Nanobody design review: a maltose/galactoside acetyltransferase domain-containing protein

The target was a maltose/galactoside acetyltransferase domain-containing protein from Alteromonas.

Target sequence (possibly a single domain): MSDNALFNDENWQLMTTGQWYQTNSKVLASFRREIKRQCQQFNQAQGERRKLLQRALLPNVEAVIGSHFASDYGFQIKSDGIFTAGEFLTILDGASVKIGVDTIIGDGVVITSVEHHKSPQARLQGWQKASPVIIGNRVTIGNGVTILPGAVIADDGVIKDGEIVGRR

Starting nanobody, numbered sequentially along the chain: QVQLVESGGGLVQAGGSLRLSCAASGFTYPPFAMAWYRQAPGKEREWVAAIIVLINIPKYADSVKGRFTISRDNAKNTVYLQMNSLKPEDTAVYYCYVVDSGDYWGQGTQVTVSA

This is the structural model for those sequences.
Amino acid sequence: MSDNALFNDENWQLMTTGQWYQTNSKVLASFRREIKRQCQQFNQAQGERRKLLQRALLPNVEAVIGSHFASDYGFQIKSDGIFTAGEFLTILDGASVKIGVDTIIGDGVVITSVEHHKSPQARLQGWQKASPVIIGNRVTIGNGVTILPGAVIADDGVIKDGEIVGRR
Amino acid sequence: QVQLVESGGGLVQAGGSLRLSCAASGFTYPPFAMAWYRQAPGKEREWVAAIIVLINIPKYADSVKGRFTISRDNAKNTVYLQMNSLKPEDTAVYYCYVVDSGDYWGQGTQVTVSA
Repeated sequence: MSDNALFNDENWQLMTTGQWYQTNSKVLASFRREIKRQCQQFNQAQGERRKLLQRALLPNVEAVIGSHFASDYGFQIKSDGIFTAGEFLTILDGASVKIGVDTIIGDGVVITSVEHHKSPQARLQGWQKASPVIIGNRVTIGNGVTILPGAVIADDGVIKDGEIVGRR
Repeated sequence: QVQLVESGGGLVQAGGSLRLSCAASGFTYPPFAMAWYRQAPGKEREWVAAIIVLINIPKYADSVKGRFTISRDNAKNTVYLQMNSLKPEDTAVYYCYVVDSGDYWGQGTQVTVSA
């Protein structure tokens, strides 16, 4: 059994099992705040420091990633080989995000596994739900694409600039 | 004021084991990640293993998976590298590296694996 405070947190367990959770819980918010700080350092780093920061921030990923990368947790992103991404990639990995080998991602892409509650009151209170995103091998994702919670993109798919890809 | 002190290196026969330690001091906050690198003569320094402190998750280079284990003593800010089934190609100077707001490297400890 893990002794890690994050993995034992009620909201972590709700988030990772696809249930409604409080994104503003102290444990989740503190973790995301540290990841944000590390992303800032990664985006300013070069050379060996950048490689080590990428390994620590994205321990389950092999990738070439451009400037201004952002993520919520980092370690919920997984690749099955090397993918390439441009600048301003955002991956919100409340649920897992899997990216296949040789996939190419353009600039300004947002991949989100998280969604807000439909009720305005619940949304203001921080209720969210997370659904995994699966992106296959050799996918081409254009600039400015948004990939929504629960999306599945098959191998060899081509997503044109500006498209929004959702579940169904 | 940050200091990293590696220990545990030495000479060992192929198939043997060694345990490396890296004691980290002078940090105001727990570091983000702690790692081991190694450098063989005439080669580039290469990453061996890391532990991401906040989530206590170890990661390994493919060449050492199943043979090496990284672990951390949270109370002491000490990271360990248990090296089993050692091979001559593991011969290198092993360096502790700590990521925080800056880059911190230890001075290294020699590991020599004889055939």

All structures and effects on binding described here were computed, not measured.

Round 1 made the change Y97->N in CDR3 of the starting nanobody, which served as the reference, and was disfavored by the calculation. The tyrosine had packed against target L52, whereas with asparagine the complex could not be modelled reliably. A short polar side chain probably could not replace the ring's cover over that leucine.

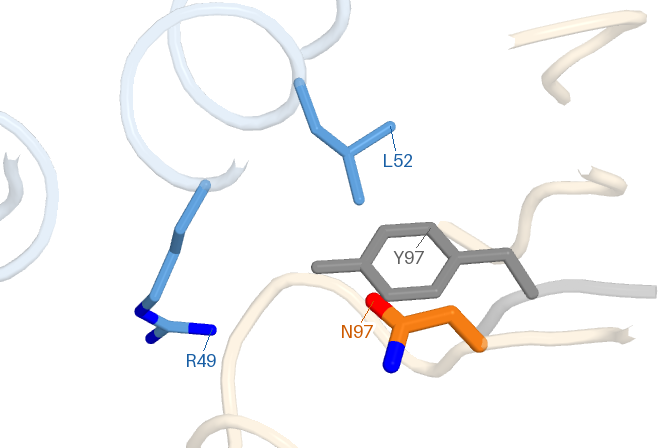
Binder Y97->N near target R49 and L52, with the old side chain in gray, the new one in orange and target residues in blue. Only one of the repeated predictions is pictured each time, with dashes for its possible hydrogen bonds; the description keeps to bonds found in a majority of the models.

Round 2 paired F32->W/L54->Y and was predicted to diminish binding. In CDR1, F32 had rested on target Q38, A56 and L57. In CDR2, L54 had lain against target F31 and E34, with its backbone hydrogen-bonded to target N4. The variant had no dependable binding geometry. Both replacements were larger and may have crowded the interface, but their effects could not be separated.

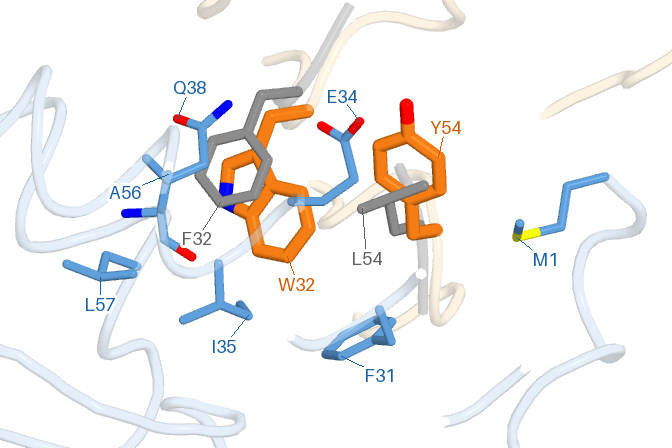
Binder F32->W/L54->Y with target M1, F31, E34, I35, Q38, A56 and L57.

In round 3, L54->F alone was disfavored by the calculation. The leucine's fit against target F31 and E34 gave way to an uncertain placement of the nanobody. Since phenylalanine is also hydrophobic, the likely problem was size or shape, with a rigid ring fitting poorly where a branched chain had sat.

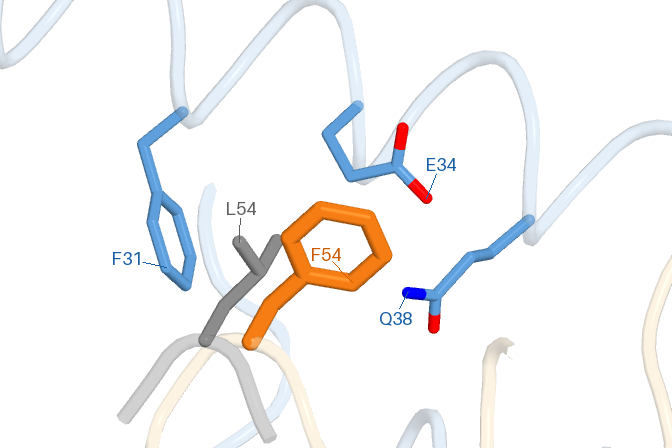
Binder L54->F beside target F31, E34 and Q38.

Round 4 combined K59->V/S101->D and was predicted to boost binding. In CDR2, valine kept the lysine's packing on target P59 but gave up its hydrogen bond to that residue's backbone. In CDR3, the serine had only grazed target R37, Q41 and R49, while aspartate formed a salt bridge with R37. That charge pair was a plausible source of the gain, although neither change was tested alone. Both were carried into the new reference.

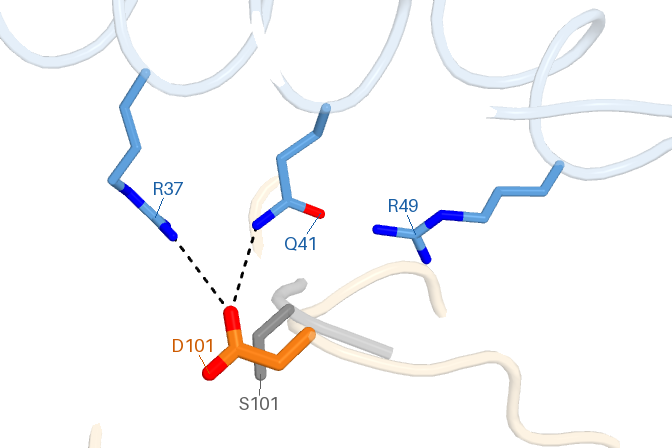
Binder S101->D among target R37, Q41 and R49.

Round 5 tried L54->D, which the calculation strongly disfavored. No credible complex emerged. Aspartate would have removed the nonpolar contact with target F31 and put a negative charge near target E34. Taken with the aromatic variants, this suggested that the position needed a hydrophobic side chain of moderate size.

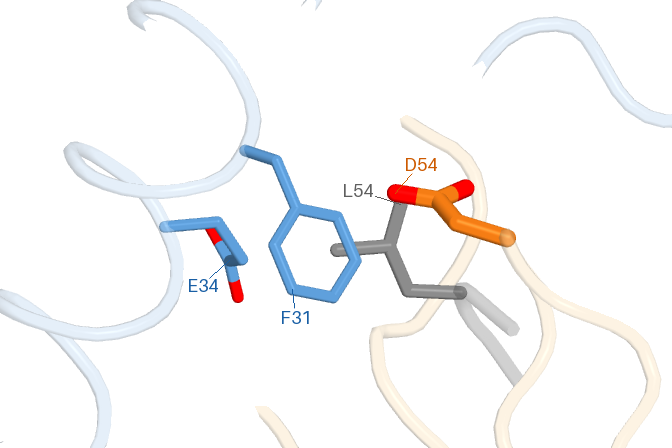
Binder L54->D next to target F31 and E34.

In round 6, the CDR3 change D100->G was predicted to boost binding greatly. Both residues hydrogen-bonded to target R49 through the backbone, so that contact did not need the aspartate side chain. With glycine present, binder Y97 gained packing on target E48 and R49 and a hydrogen bond to the R49 backbone. The extra room or flexibility may have let the loop settle closer to the target's helix. G100 became part of the reference.

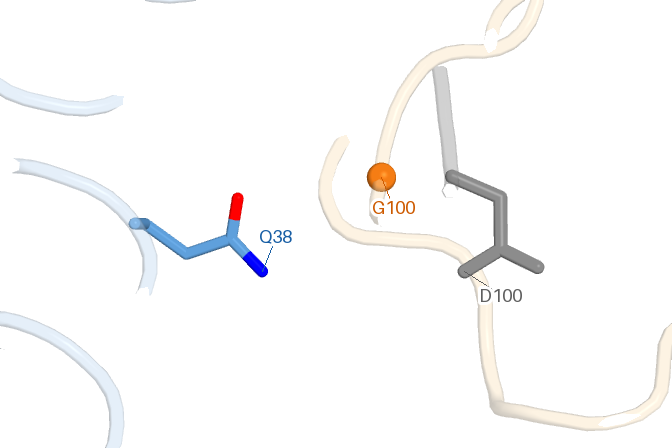
Binder D100->G near target Q38.

Round 7 introduced D103->S in CDR3 and left predicted binding essentially unchanged. Serine still packed on target R49 but lost the salt bridge. Binder F32 shifted from target A56 and L57 toward R37 and Q41, binder A33 met target L52, and binder V59 left target P59. Either the salt bridge contributed little or the new contacts compensated for it. The reference kept D103.

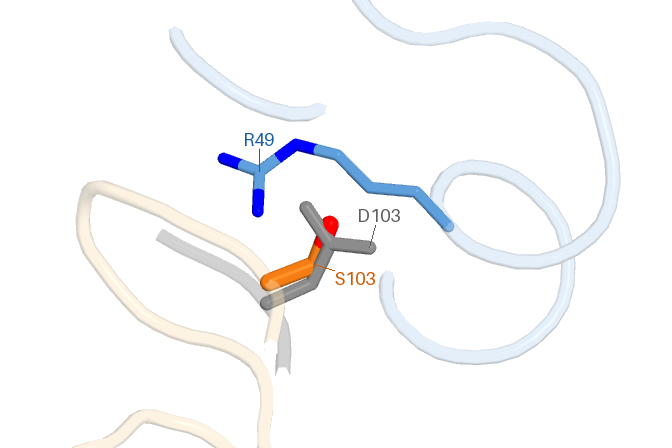
Binder D103->S beside target R49.

Round 8 tested I52->W in CDR2 and was heavily disfavored by the calculation. Isoleucine had nestled against target A56 and P59, but the tryptophan variant could not be positioned with confidence. The indole was probably too bulky for a site already in close contact.

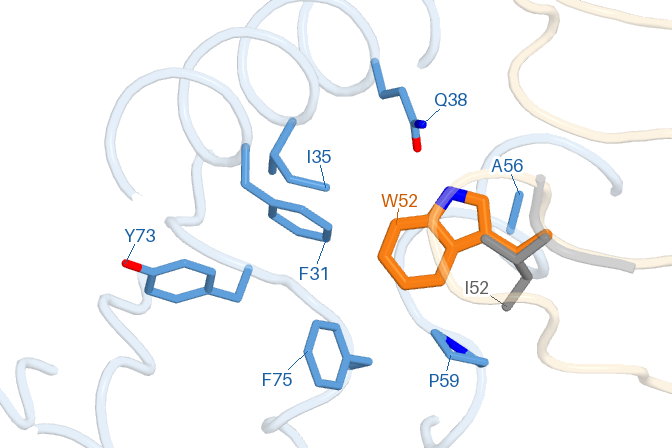
Binder I52->W with target F31, I35, Q38, A56, P59, Y73 and F75.

With V59->P in round 9, binding was predicted to diminish sharply. Valine had touched target P59, whereas the new proline made no lasting contact. Binder I55 also lost target F7, and binder F32 and A33 rearranged as in round 7. Proline restricts the backbone and lacks an amide hydrogen, so it may have distorted the strand supporting the CDR2 tip.

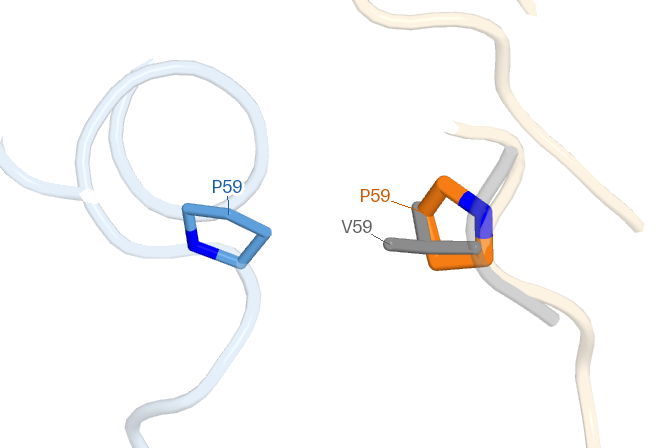
Binder V59->P opposite target P59.

Round 10 brought together G100->L/D103->G, a pair strongly disfavored by the calculation. In the reference, both positions engaged target R49, G100 through its backbone and D103 through packing and a salt bridge. The variant yielded no trustworthy model of the complex. Because serine had been tolerated at 103, bulk at 100 was a reasonable suspect, but glycine at 103 could also have loosened the loop.

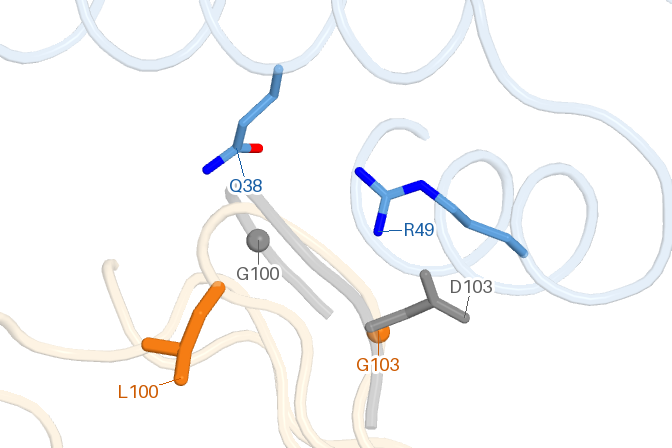
Binder G100->L/D103->G with target Q38 and R49.

Round 11 made the changes Y29->F/D101->E and was predicted to diminish binding substantially. In CDR1, Y29 had made no stable contact, and phenylalanine only brushed target R37. Glutamate retained the salt bridge to R37 and added a hydrogen bond to target Q41. Elsewhere, binder L54 gained target I35, binder I55 lost target F7, and binder F32 moved from target A56 and L57 toward Q41. The longer acid may have displaced the nanobody, though the change at 29 could equally have been responsible. An added hydrogen bond was no guarantee of a better prediction.

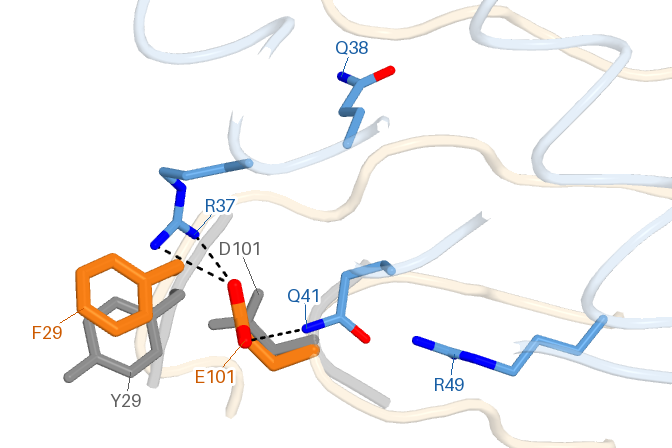
Binder Y29->F/D101->E with target R37, Q38, Q41 and R49.

The calculation strongly disfavored round 12, N56->A in CDR2. Asparagine had made only glancing contact with target N4, and alanine held none, too small a difference to explain the result. Binder I57 gained target F75 and binder V99 gained target R49, but binder Y97 lost its packing on target E48 and its hydrogen bond to the R49 backbone. The asparagine may have helped shape CDR2 and thereby orient the whole nanobody.

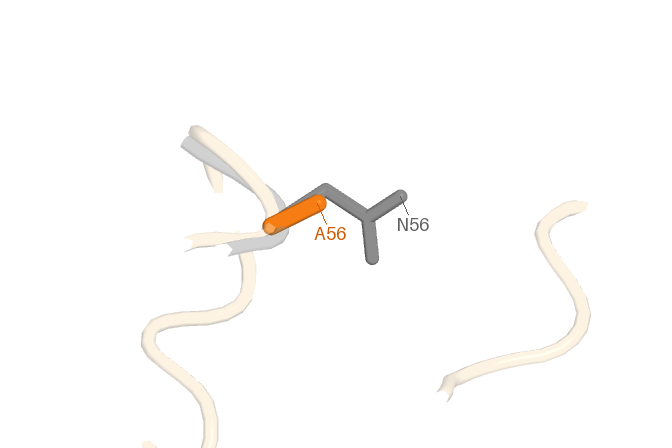
Binder N56->A, with no target residue close enough to be drawn.

Round 13 substituted V99->T in CDR3, and binding was predicted to diminish greatly. Valine had packed on target L52 and L53, while threonine held only L53. Binder A35 also lost target L52, and framework residue Y37 picked up that leucine while losing its hydrogen bond and packing with target E48. The two side chains are almost the same shape, which pointed to the hydroxyl being a poor match for this nonpolar patch.

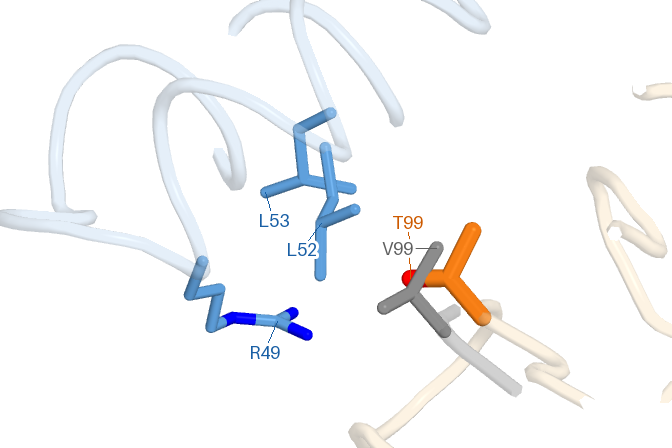
Binder V99->T against target R49, L52 and L53.

In round 14, G100->N was disfavored by the calculation. The backbone hydrogen bond to target R49 survived, but binder Y37 stopped packing on target E48, and binder F32 again traded target A56 and L57 for Q41. Aspartate, asparagine and leucine (the latter in a pair) had all fared worse than glycine, consistent with a position that needed either space or an unusual backbone conformation.

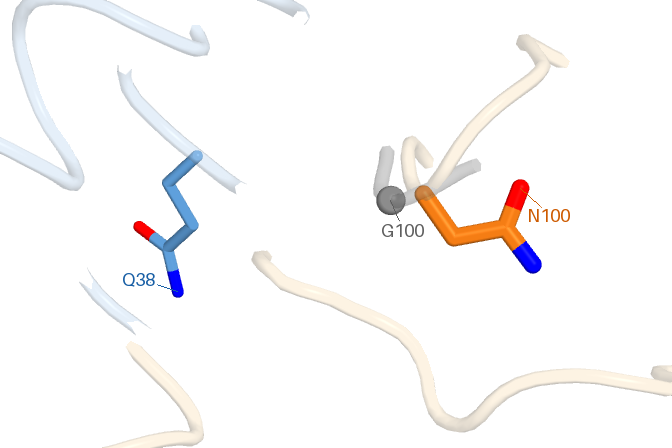
Binder G100->N near target Q38.

Round 15 joined P30->R/I57->K, and the calculation neither favored nor disfavored it. In CDR1, the proline had made no persistent contact, and arginine only skimmed target M1. In CDR2, lysine replaced the isoleucine's faint contact with target F7 by a hydrogen bond to target N60. Binder L54 gained target I35, while binder V59 lost target P59. Binder F32 also left target A56 and L57, as it had in both neutral and disfavored variants, so that shift alone did not account for the earlier losses. Neither change was kept.

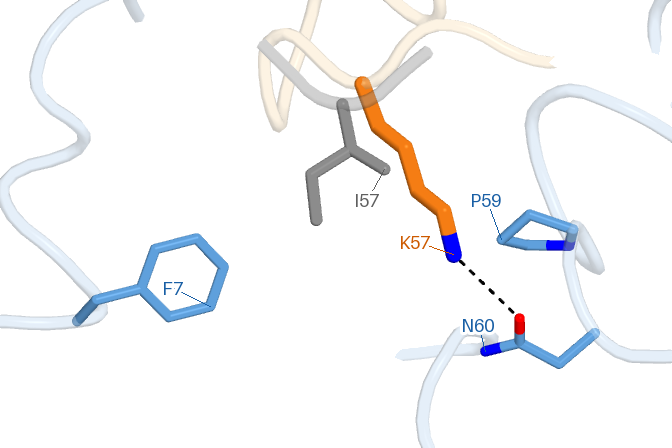
Binder I57->K with target F7, P59 and N60.

Round 16 tried I57->L and was predicted to boost binding. Where isoleucine had scarcely reached target F7, leucine packed on target P59, and binder V59 gave up its own contact with that proline. Leucine branches farther from the backbone and may have covered the ring more effectively. The change entered the reference.

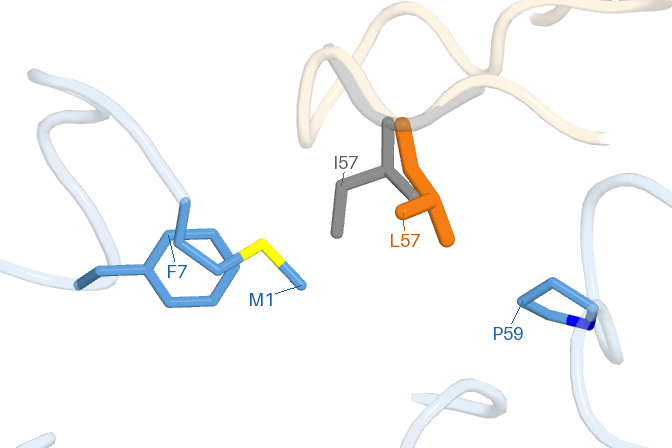
Binder I57->L with target M1, F7 and P59.

That reference was the best design overall. It carried I57->L/K59->V/D100->G/S101->D, had a confidently modelled interface, and was predicted to bind far better than the starting nanobody.

Final nanobody sequence: QVQLVESGGGLVQAGGSLRLSCAASGFTYPPFAMAWYRQAPGKEREWVAAIIVLINLPVYADSVKGRFTISRDNAKNTVYLQMNSLKPEDTAVYYCYVVGDGDYWGQGTQVTVSA

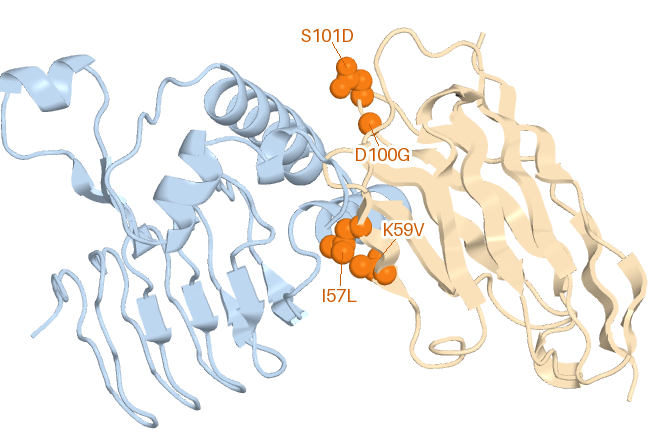
The whole final complex, with the target in pale blue, the binder in pale orange and side chains that differ from the start as orange spheres.

The predictions favored a binder that covered the target's nonpolar patches with closely fitting side chains. Around the target helix bearing E48, R49, L52 and L53, this meant an aromatic Y97 and a nonpolar V99, supported by binder A35 on target L52, framework Y37 and W105 on target E48, and framework W47 on target R55. Binder F32 bridged target I35, Q38, L53, A56 and L57. In CDR2, aliphatic residues of moderate size suited the surface: binder I52 on target A56 and P59, binder L54 on target F31 and E34, binder I55 on target F7, F31 and F75, and binder L57 on target P59.

The favored polar contacts centered on the target's arginines. Target R49 hydrogen-bonded to the backbone of binder G100 and G102, and glycine was the preferred residue at 100. Target R37 paired with binder D101, although that change was only ever favored together with V59. The salt bridge from binder D103 to target R49 appeared dispensable.

The calculations argued against large rings at binder positions 52 and 54, an acid at 54, small polar replacements at 97 and 99, proline at 59, and each side chain tried at 100. They also favored keeping binder N56, despite how little of the target it touched.